The antibody Fv studied here covers a patch of strands and loops on a choline-binding protein from Lactobacillaceae, a surface that mixes charged, small polar and hydrophobic side chains. All structures and binding outcomes below are computed predictions, with no laboratory measurement behind them.

Target, possibly one domain of the protein: MLKGILSKIMISGTLLVGLMSATAFASTWTISQENVSDSGRWSTLGSSNTKTTNDNDASFNGDALPNWKGYNVKLINSKLEARSSKTGLYLDKTSYAGNNSGLVGYGYYADVRSAPSEPNFSNVKLHFSADHK

Starting design: VH: DVQLQESGPSLVKPSQTLSLTCSVTGDSVETSDWSWIRKFPGNRLEYMGYVFSTGFIYYNPSLKSRISITRDTSKNQYYLDLNSVTTEDTATYYCANYTLKYWGQGTLVTVSA VL: DIVLTQSPATLSVTPGNSVSLSCRASQSIDEDLHWYQQKSHESPRLLIKYANIRMSGIPSRFSGSGSGTDFTLSINSVETEDFGMYFCQQSESHLATFGGGTKLEIK

Here is the predicted structure of the unmutated complex.
Amino acid sequence: MLKGILSKIMISGTLLVGLMSATAFASTWTISQENVSDSGRWSTLGSSNTKTTNDNDASFNGDALPNWKGYNVKLINSKLEARSSKTGLYLDKTSYAGNNSGLVGYGYYADVRSAPSEPNFSNVKLHFSADHK
Amino acid sequence: DVQLQESGPSLVKPSQTLSLTCSVTGDSVETSDWSWIRKFPGNRLEYMGYVFSTGFIYYNPSLKSRISITRDTSKNQYYLDLNSVTTEDTATYYCANYTLKYWGQGTLVTVSA
Amino acid sequence: DIVLTQSPATLSVTPGNSVSLSCRASQSIDEDLHWYQQKSHESPRLLIKYANIRMSGIPSRFSGSGSGTDFTLSINSVETEDFGMYFCQQSESHLATFGGGTKLEIK
């Protein structure tokens, strides 16, 4: 049984908030797979990550990056509108995109593109967060 | 060698649906990503939308209530439907791949009573 | 929407002379700007991608430059086959937008 910190914060109505707040406010990683076209055009929607903080950046880490010429990544909403600056996406290394305009409680997505000179499409796997990790 | 060819009516009456077909050779409608673009009299180009290999579809917000993009992977074709057309929809319509590297020849569609 | 403003609207030039065509974005689009040529009764042809990467088969007299909001297509020693319309297009956003075009015509 988890330590009683949640129950002490939450007598009745606050117990429901406390149960949600202990893990609900912690930022999370989301694994996303993205079909990435040739020649640096942006991908589309993958898996959603819910923003839980007011952090001013978003976090990205490449898990499978088939094409070695490189990738960029940014945070977008479900309407494909940018919600961060773009940054590099690197294999097994966390990178951060600033100017995060996402709102707490909303779902966001990673948008990925290949290098301008890349001739091949690829399926990219990454984990990302709409929060600083 | 990727080739795209638009087909459909050259004349459509106001309030009807404009329907166009893009036939693709040298690549797969199922595994690649495809677009529709139009060019108005006076040389203004407008991006209409695209369909991704995953089935994801993006529409230009200015058209979203009237536009539909679909595909038939068995025929290697994808389609444009534009509902409730007016004379302002008179344009040359192009199919193209998502990166706008390969274009069809274009087909002029006139909307006139 | 990201608005691309091309200038001039029309550019008259004598073959052999050099020209520069301007495209200005309403907000920064980094290097995500592409140039197309369209001659009468033809489809657009991609000349330059990502501001300065010339496509295969495009003559070396075409070059692109710029980043952020201000972009230039340069044509050194214009040839008669170069006359026609030129468009810029951005891919920073998923809603691709085009400039209004520059008509390159013989003086």

Residues are numbered sequentially along each chain, not by an antibody scheme. Initially, the heavy chain lies against target R41 to L45 and L80, while the light chain reaches S39 to S43, K74, L80, K86, D111, R113 and P116. Each variant is made from and compared with the reference, the best design so far.

## Variant 1: heavy 98

Problem: Is heavy Y98->E likely to strengthen binding?

Solution: No, it probably weakens it, and the reference stays. In CDR-H3, the tyrosine rests against target R41 and hydrogen bonds to the W42 backbone. Glutamate forms a salt bridge with R41 but loses that bond, while heavy T99 and light S91 slip off R41. Pairing the charge apparently cannot replace the tyrosine's fit.

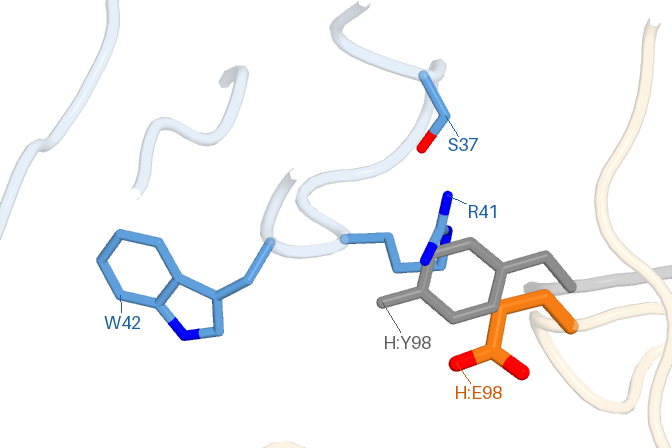
Heavy Y98->E near target S37, R41 and W42, with the old side chain gray, the new one orange and target residues blue. Dashes in these pictures mark polar contacts in a single prediction; the text follows the consensus of the predictions, so the two can differ.

## Variant 2: light 96

Problem: If built, would light A96->L beat the reference in predicted binding?

Solution: Most likely, yes, and it becomes the reference. Neither side chain at this CDR-L3 position holds a steady target contact. The pose shifts, however: heavy D33 gains a salt bridge with target R41 and a hydrogen bond to S39, while heavy Y98 loses its bond to W42. The larger leucine may act indirectly, by changing how the loops sit.

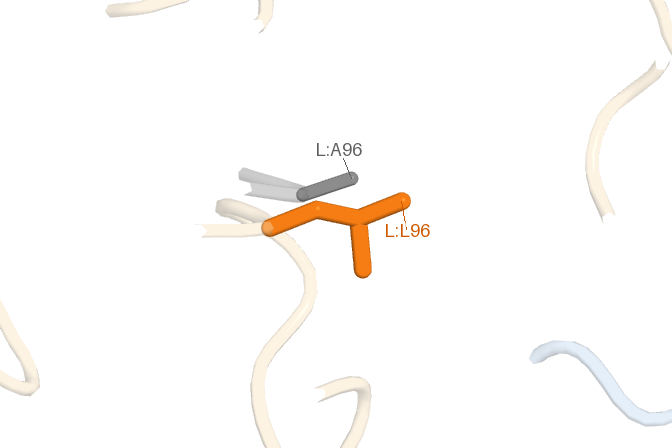
Light A96->L, with no target residue close enough to be drawn.

## Variant 3: heavy 53 and light 50

Problem: With heavy S53->Q and light Y50->W, would the modelled grip be firmer?

Solution: No, about as firm as before, so neither is kept. The CDR-H2 serine only grazes target R41, whereas glutamine reaches F121. In CDR-L2, tryptophan keeps the tyrosine's contact with target P116 and adds R113. The added contacts bring no evident gain.

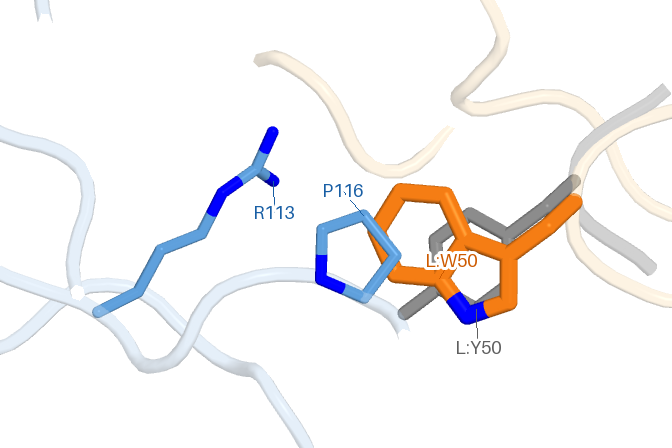
Light Y50->W beside target R113 and P116.

## Variant 4: heavy 33 and 52

Problem: Are heavy D33->W and F52->N likely to strengthen binding?

Solution: Yes, likely, and both enter the reference. The CDR-H1 aspartate gives up its bonds to target S37, S39 and R41. In a shifted pose, tryptophan covers target S43, T44 and F121 and hydrogen bonds to N35, as does heavy S53. In CDR-H2, asparagine trades phenylalanine's packing against target R41 and T44 for a hydrogen bond to T44. A broad ring with a hydrogen-bond donor plausibly suits this partly polar patch, though the edits share the credit.

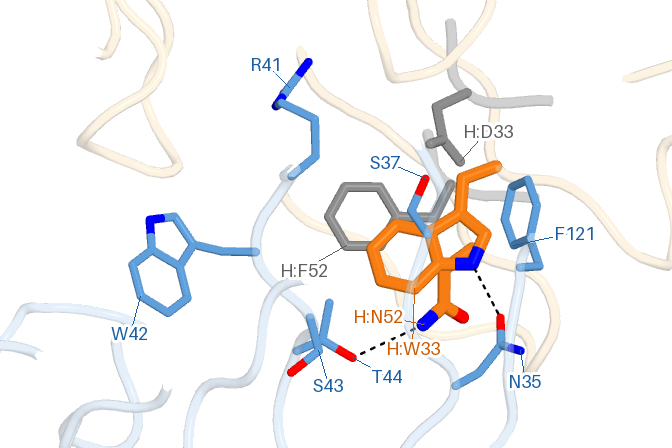
Heavy D33->W and F52->N among target N35, S37, R41, W42, S43, T44 and F121.

## Variant 5: light 31

Problem: Would light E31->Q, once built, outdo the reference in predicted binding?

Solution: Probably not; they would be even, and the reference stands. The CDR-L1 glutamate forms a salt bridge with target R113, while glutamine finds no steady partner. Light D32 and E92 gain salt bridges with target K86, so neighboring acids may make up the loss.

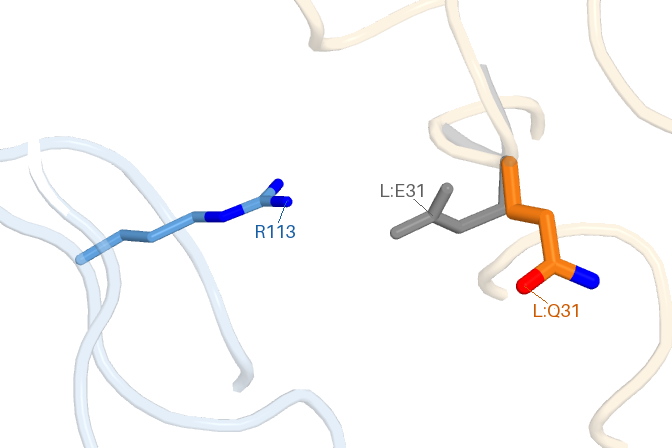
Light E31->Q near target R113.

## Variant 6: heavy 52 and 56

Problem: Had heavy N52->F and F56->L been made, would the model show a firmer hold?

Solution: No, much the same hold, and neither is kept. The restored phenylalanine meets target N35 and F121 instead of bonding to T44. Leucine retains target T44 but loses F56's reach to L45 and L80. Heavy W33 and S53 also lose their bonds to target N35. New packing may offset these losses, so asparagine at heavy 52 seems dispensable in this combination.

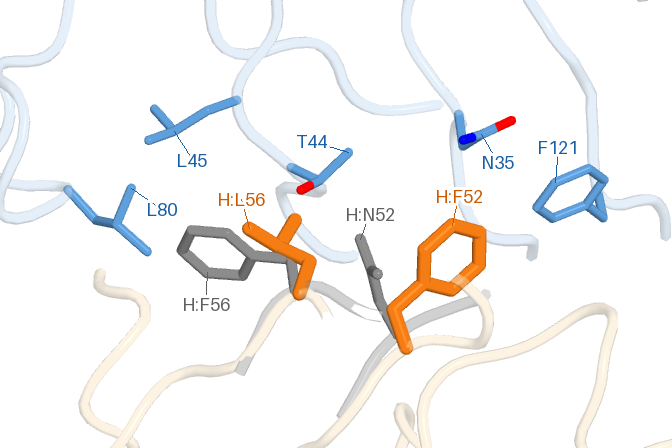
Heavy F56->L and N52->F with target N35, T44, L45, L80 and F121.

## Variant 7: light 31 and 94

Problem: Are light E31->F and H94->W likely to improve binding?

Solution: No, they probably weaken it, and both are dropped. Phenylalanine loses the bridge to target R113. In CDR-L3, tryptophan keeps histidine's hold on target L80 and D111 and spreads over S43 to L45, but loses W42 and the S43 backbone bond. Heavy W33 and Y50 leave target T44. Since losing that bridge is tolerated in variant 5, crowding by tryptophan is a reasonable but unproven suspect.

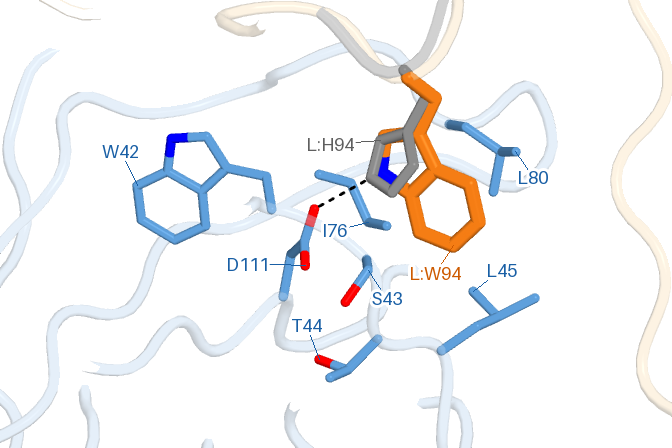
Light H94->W among target W42, S43, T44, L45, I76, L80 and D111.

## Variant 8: heavy 53 and light 53

Problem: Would a design with heavy S53->G and light I53->Q surpass the reference in predicted binding?

Solution: Probably not; it would fall short, so the reference stays. Glycine lacks the hydroxyl with which serine bonds to target N35, and it may loosen the loop. In CDR-L2, isoleucine and glutamine both merely brush target P116. The lost bond is the visible change, but neither edit is tested alone.

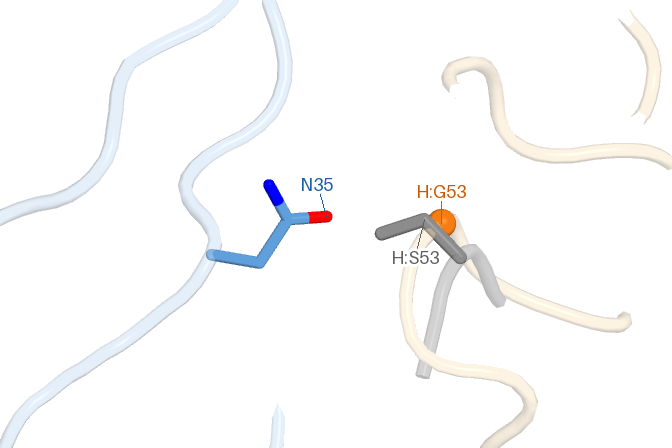
Heavy S53->G beside target N35.

## Variant 9: heavy 98 and light 96

Problem: With heavy Y98->L and light L96->P, would the predicted hold be firmer?

Solution: No, far less firm, and neither is kept. In this reference, the tyrosine lies against target S37 and R41 and again bonds to the W42 backbone. Leucine keeps only the R41 contacts. Light L96 by now also rests against target R41, which proline hardly reaches. Together the edits probably loosen the fit around this arginine.

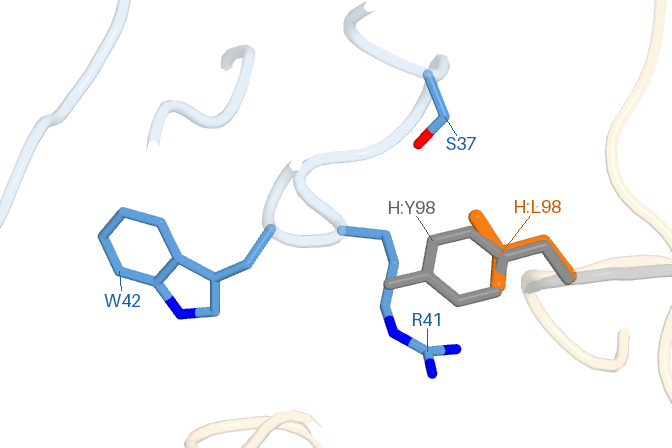
Heavy Y98->L with target S37, R41 and W42.

## Variant 10: light 30 and 50

Problem: Are light D30->Q and Y50->M likely to tighten binding?

Solution: No, they probably weaken it, and the reference stands. In CDR-L1, glutamine replaces the salt bridge to target K86 with a hydrogen bond and packing. Methionine keeps target P116 but loses the tyrosine's packing and backbone bonds at S39 and G40. Either the missing charge or the missing ring and hydroxyl could be responsible.

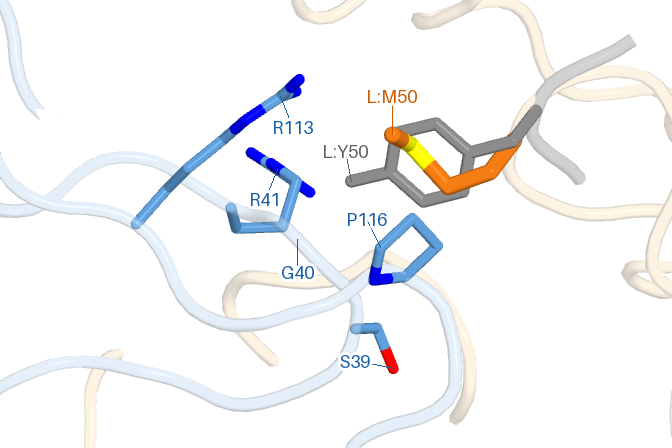
Light Y50->M near target S39, G40, R41, R113 and P116.

## Variant 11: heavy 50

Problem: If built, would heavy Y50->S bind better than the reference in the model?

Solution: Probably not; they would be level, and the edit is left out. This CDR-H2 tyrosine leans on target T44, while the short serine makes no lasting contact. Light H94 gains packing against target S43 and D111. This ring seems to contribute little that its neighbors cannot replace.

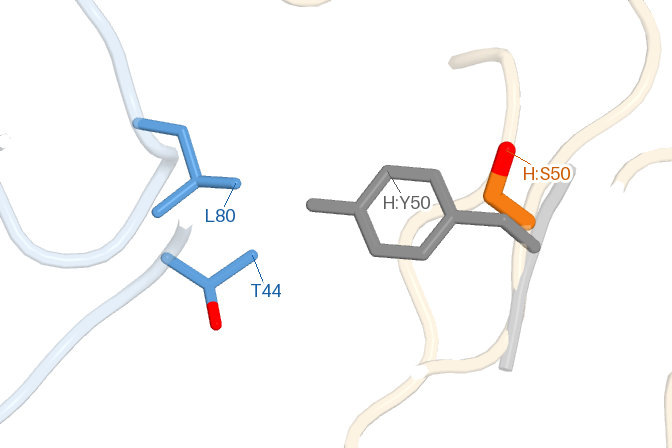
Heavy Y50->S near target T44 and L80.

## Variant 12: heavy 56 and light 31

Problem: Had heavy F56->H and light E31->R been made, would the modelled hold be firmer?

Solution: Yes, firmer, and both join the reference. Histidine keeps target L45 but gives up T44 and L80, and arginine loses the bridge to R113 without finding a steady partner. These losses do not explain the gain. It may arise elsewhere: heavy S32 meets target F121, framework heavy Y47 bonds to R41, and light D30 settles against K86. Neither edit can be credited alone.

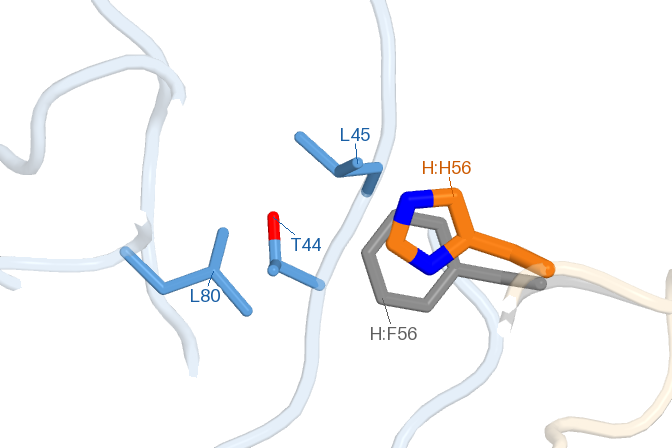
Heavy F56->H with target T44, L45 and L80.

## Variant 13: heavy 98 and light 49

Problem: Are heavy Y98->T and light K49->L likely to strengthen binding?

Solution: No, they probably weaken it greatly, and both are dropped. Threonine holds target R41 but loses S37 and the W42 backbone bond. Leucine cannot replace the framework lysine's hydrogen bond to the target P116 backbone. Light Y50 and H94 also lose bonds to target R41. The edits are not separated, but every replacement of heavy Y98 tried accompanies weaker predicted binding.

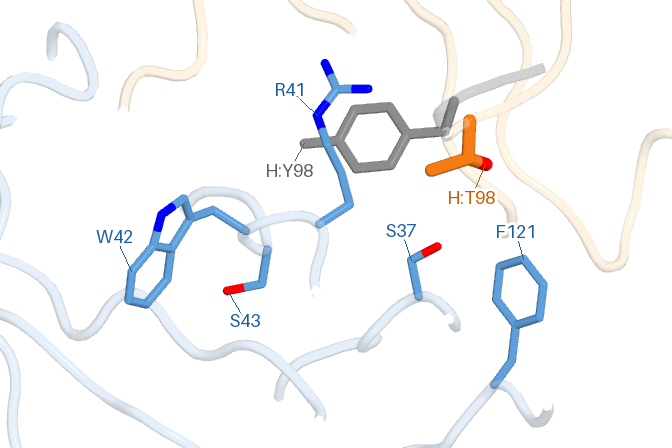
Heavy Y98->T among target S37, R41, W42, S43 and F121.

## Variant 14: light 50 and 91

Problem: Would light Y50->M with S91->M, once built, beat the reference in predicted binding?

Solution: Probably not; it would fall far short, so the reference stays. Methionine at light 50 again keeps only target P116, losing backbone bonds to S39, G40 and R41. In CDR-L3, the serine skims target W42, while its replacement presses against R41. That packing apparently cannot compensate, and the added bulk may itself be unwelcome.

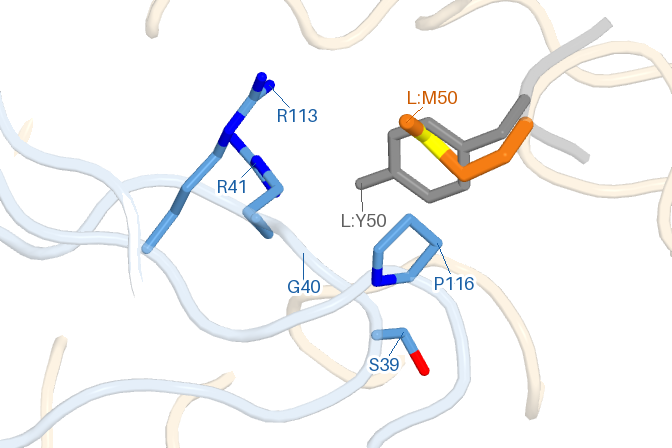
Light Y50->M beside target S39, G40, R41, R113 and P116.

## Variant 15: heavy 99

Problem: With heavy T99->E, would the predicted grip be firmer?

Solution: No, less firm, and it is not kept. The CDR-H3 threonine sits lightly against target S37 to S39 and R41. Glutamate adds hydrogen bonds to S39 and R41 but brings its negative charge close to target D38. Repulsion is a plausible cost, as are the bonds that heavy Y47 and light H94 lose to target R41.

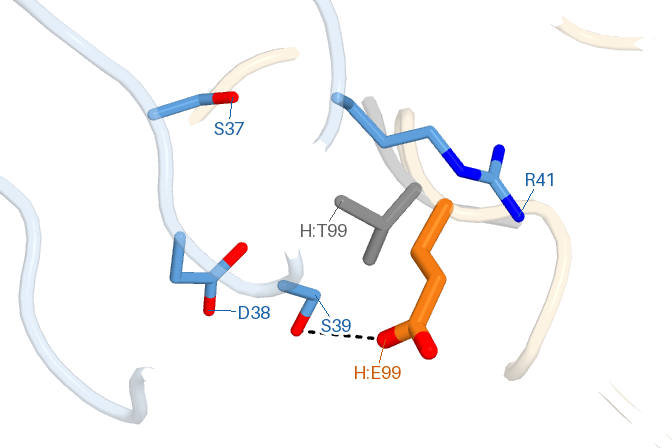
Heavy T99->E near target S37, D38, S39 and R41.

## Variant 16: heavy 58 and light 94

Problem: Are heavy Y58->E and light H94->N likely to improve binding?

Solution: No, they probably weaken it sharply, and neither is kept. In CDR-H2, glutamate exchanges the tyrosine's contact with target L80 for a hydrogen bond to T44. Asparagine retains histidine's bond to target D111 and contacts with W42 and L80, but loses the R41 bond and packing against D111. Removing both rings may leave hydrophobic L80 poorly covered.

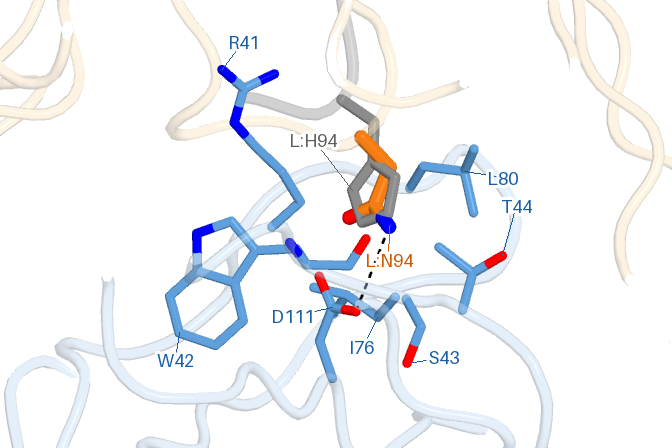
Light H94->N among target R41, W42, S43, T44, I76, L80 and D111.

## What the target wants

The best design is variant 12, which carries heavy D33->W, F52->N and F56->H with light E31->R and A96->L. Its modelled interface is confident, and its predicted binding is far better than the start's.

Final design: VH: DVQLQESGPSLVKPSQTLSLTCSVTGDSVETSWWSWIRKFPGNRLEYMGYVNSTGHIYYNPSLKSRISITRDTSKNQYYLDLNSVTTEDTATYYCANYTLKYWGQGTLVTVSA VL: DIVLTQSPATLSVTPGNSVSLSCRASQSIDRDLHWYQQKSHESPRLLIKYANIRMSGIPSRFSGSGSGTDFTLSINSVETEDFGMYFCQQSESHLLTFGGGTKLEIK

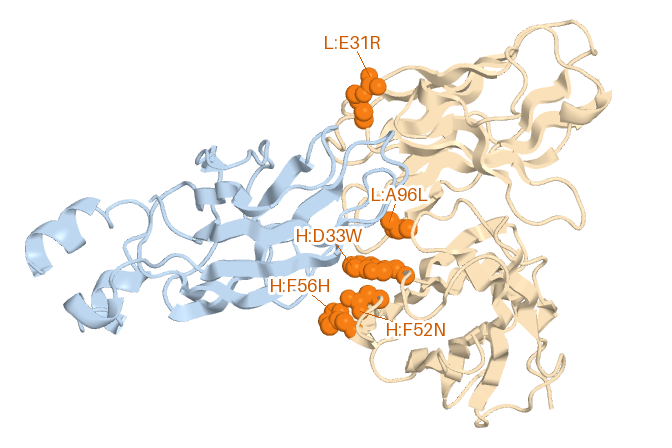
The whole final complex, with the target pale blue, the binder pale orange and side chains that differ from the start as orange spheres.

The predictions favor surrounding the target's S39 to W42 loop with rings that can hydrogen bond: tyrosine at heavy 98 and light 50, and histidine at light 94, which also reaches target D111. Leucine at light 96 adds packing against target R41. The best design also places heavy W33 across target N35, S43 and F121, heavy S53 at N35, heavy Y58 against L80 and light K49 at the P116 backbone. Light D30, D32 and E92 supply acids for target K74, K86 and R113. Much of this evidence comes from paired edits, so individual contributions remain uncertain.

Light 31 and heavy 50, 52 and 56 appear more tolerant. The predictions disfavor glutamate at heavy 98 despite the nearby arginine, an acid at heavy 99 beside target D38, and combinations that remove the central rings or enlarge light 94. They reward a close fit around target R41 more than simply adding contacts.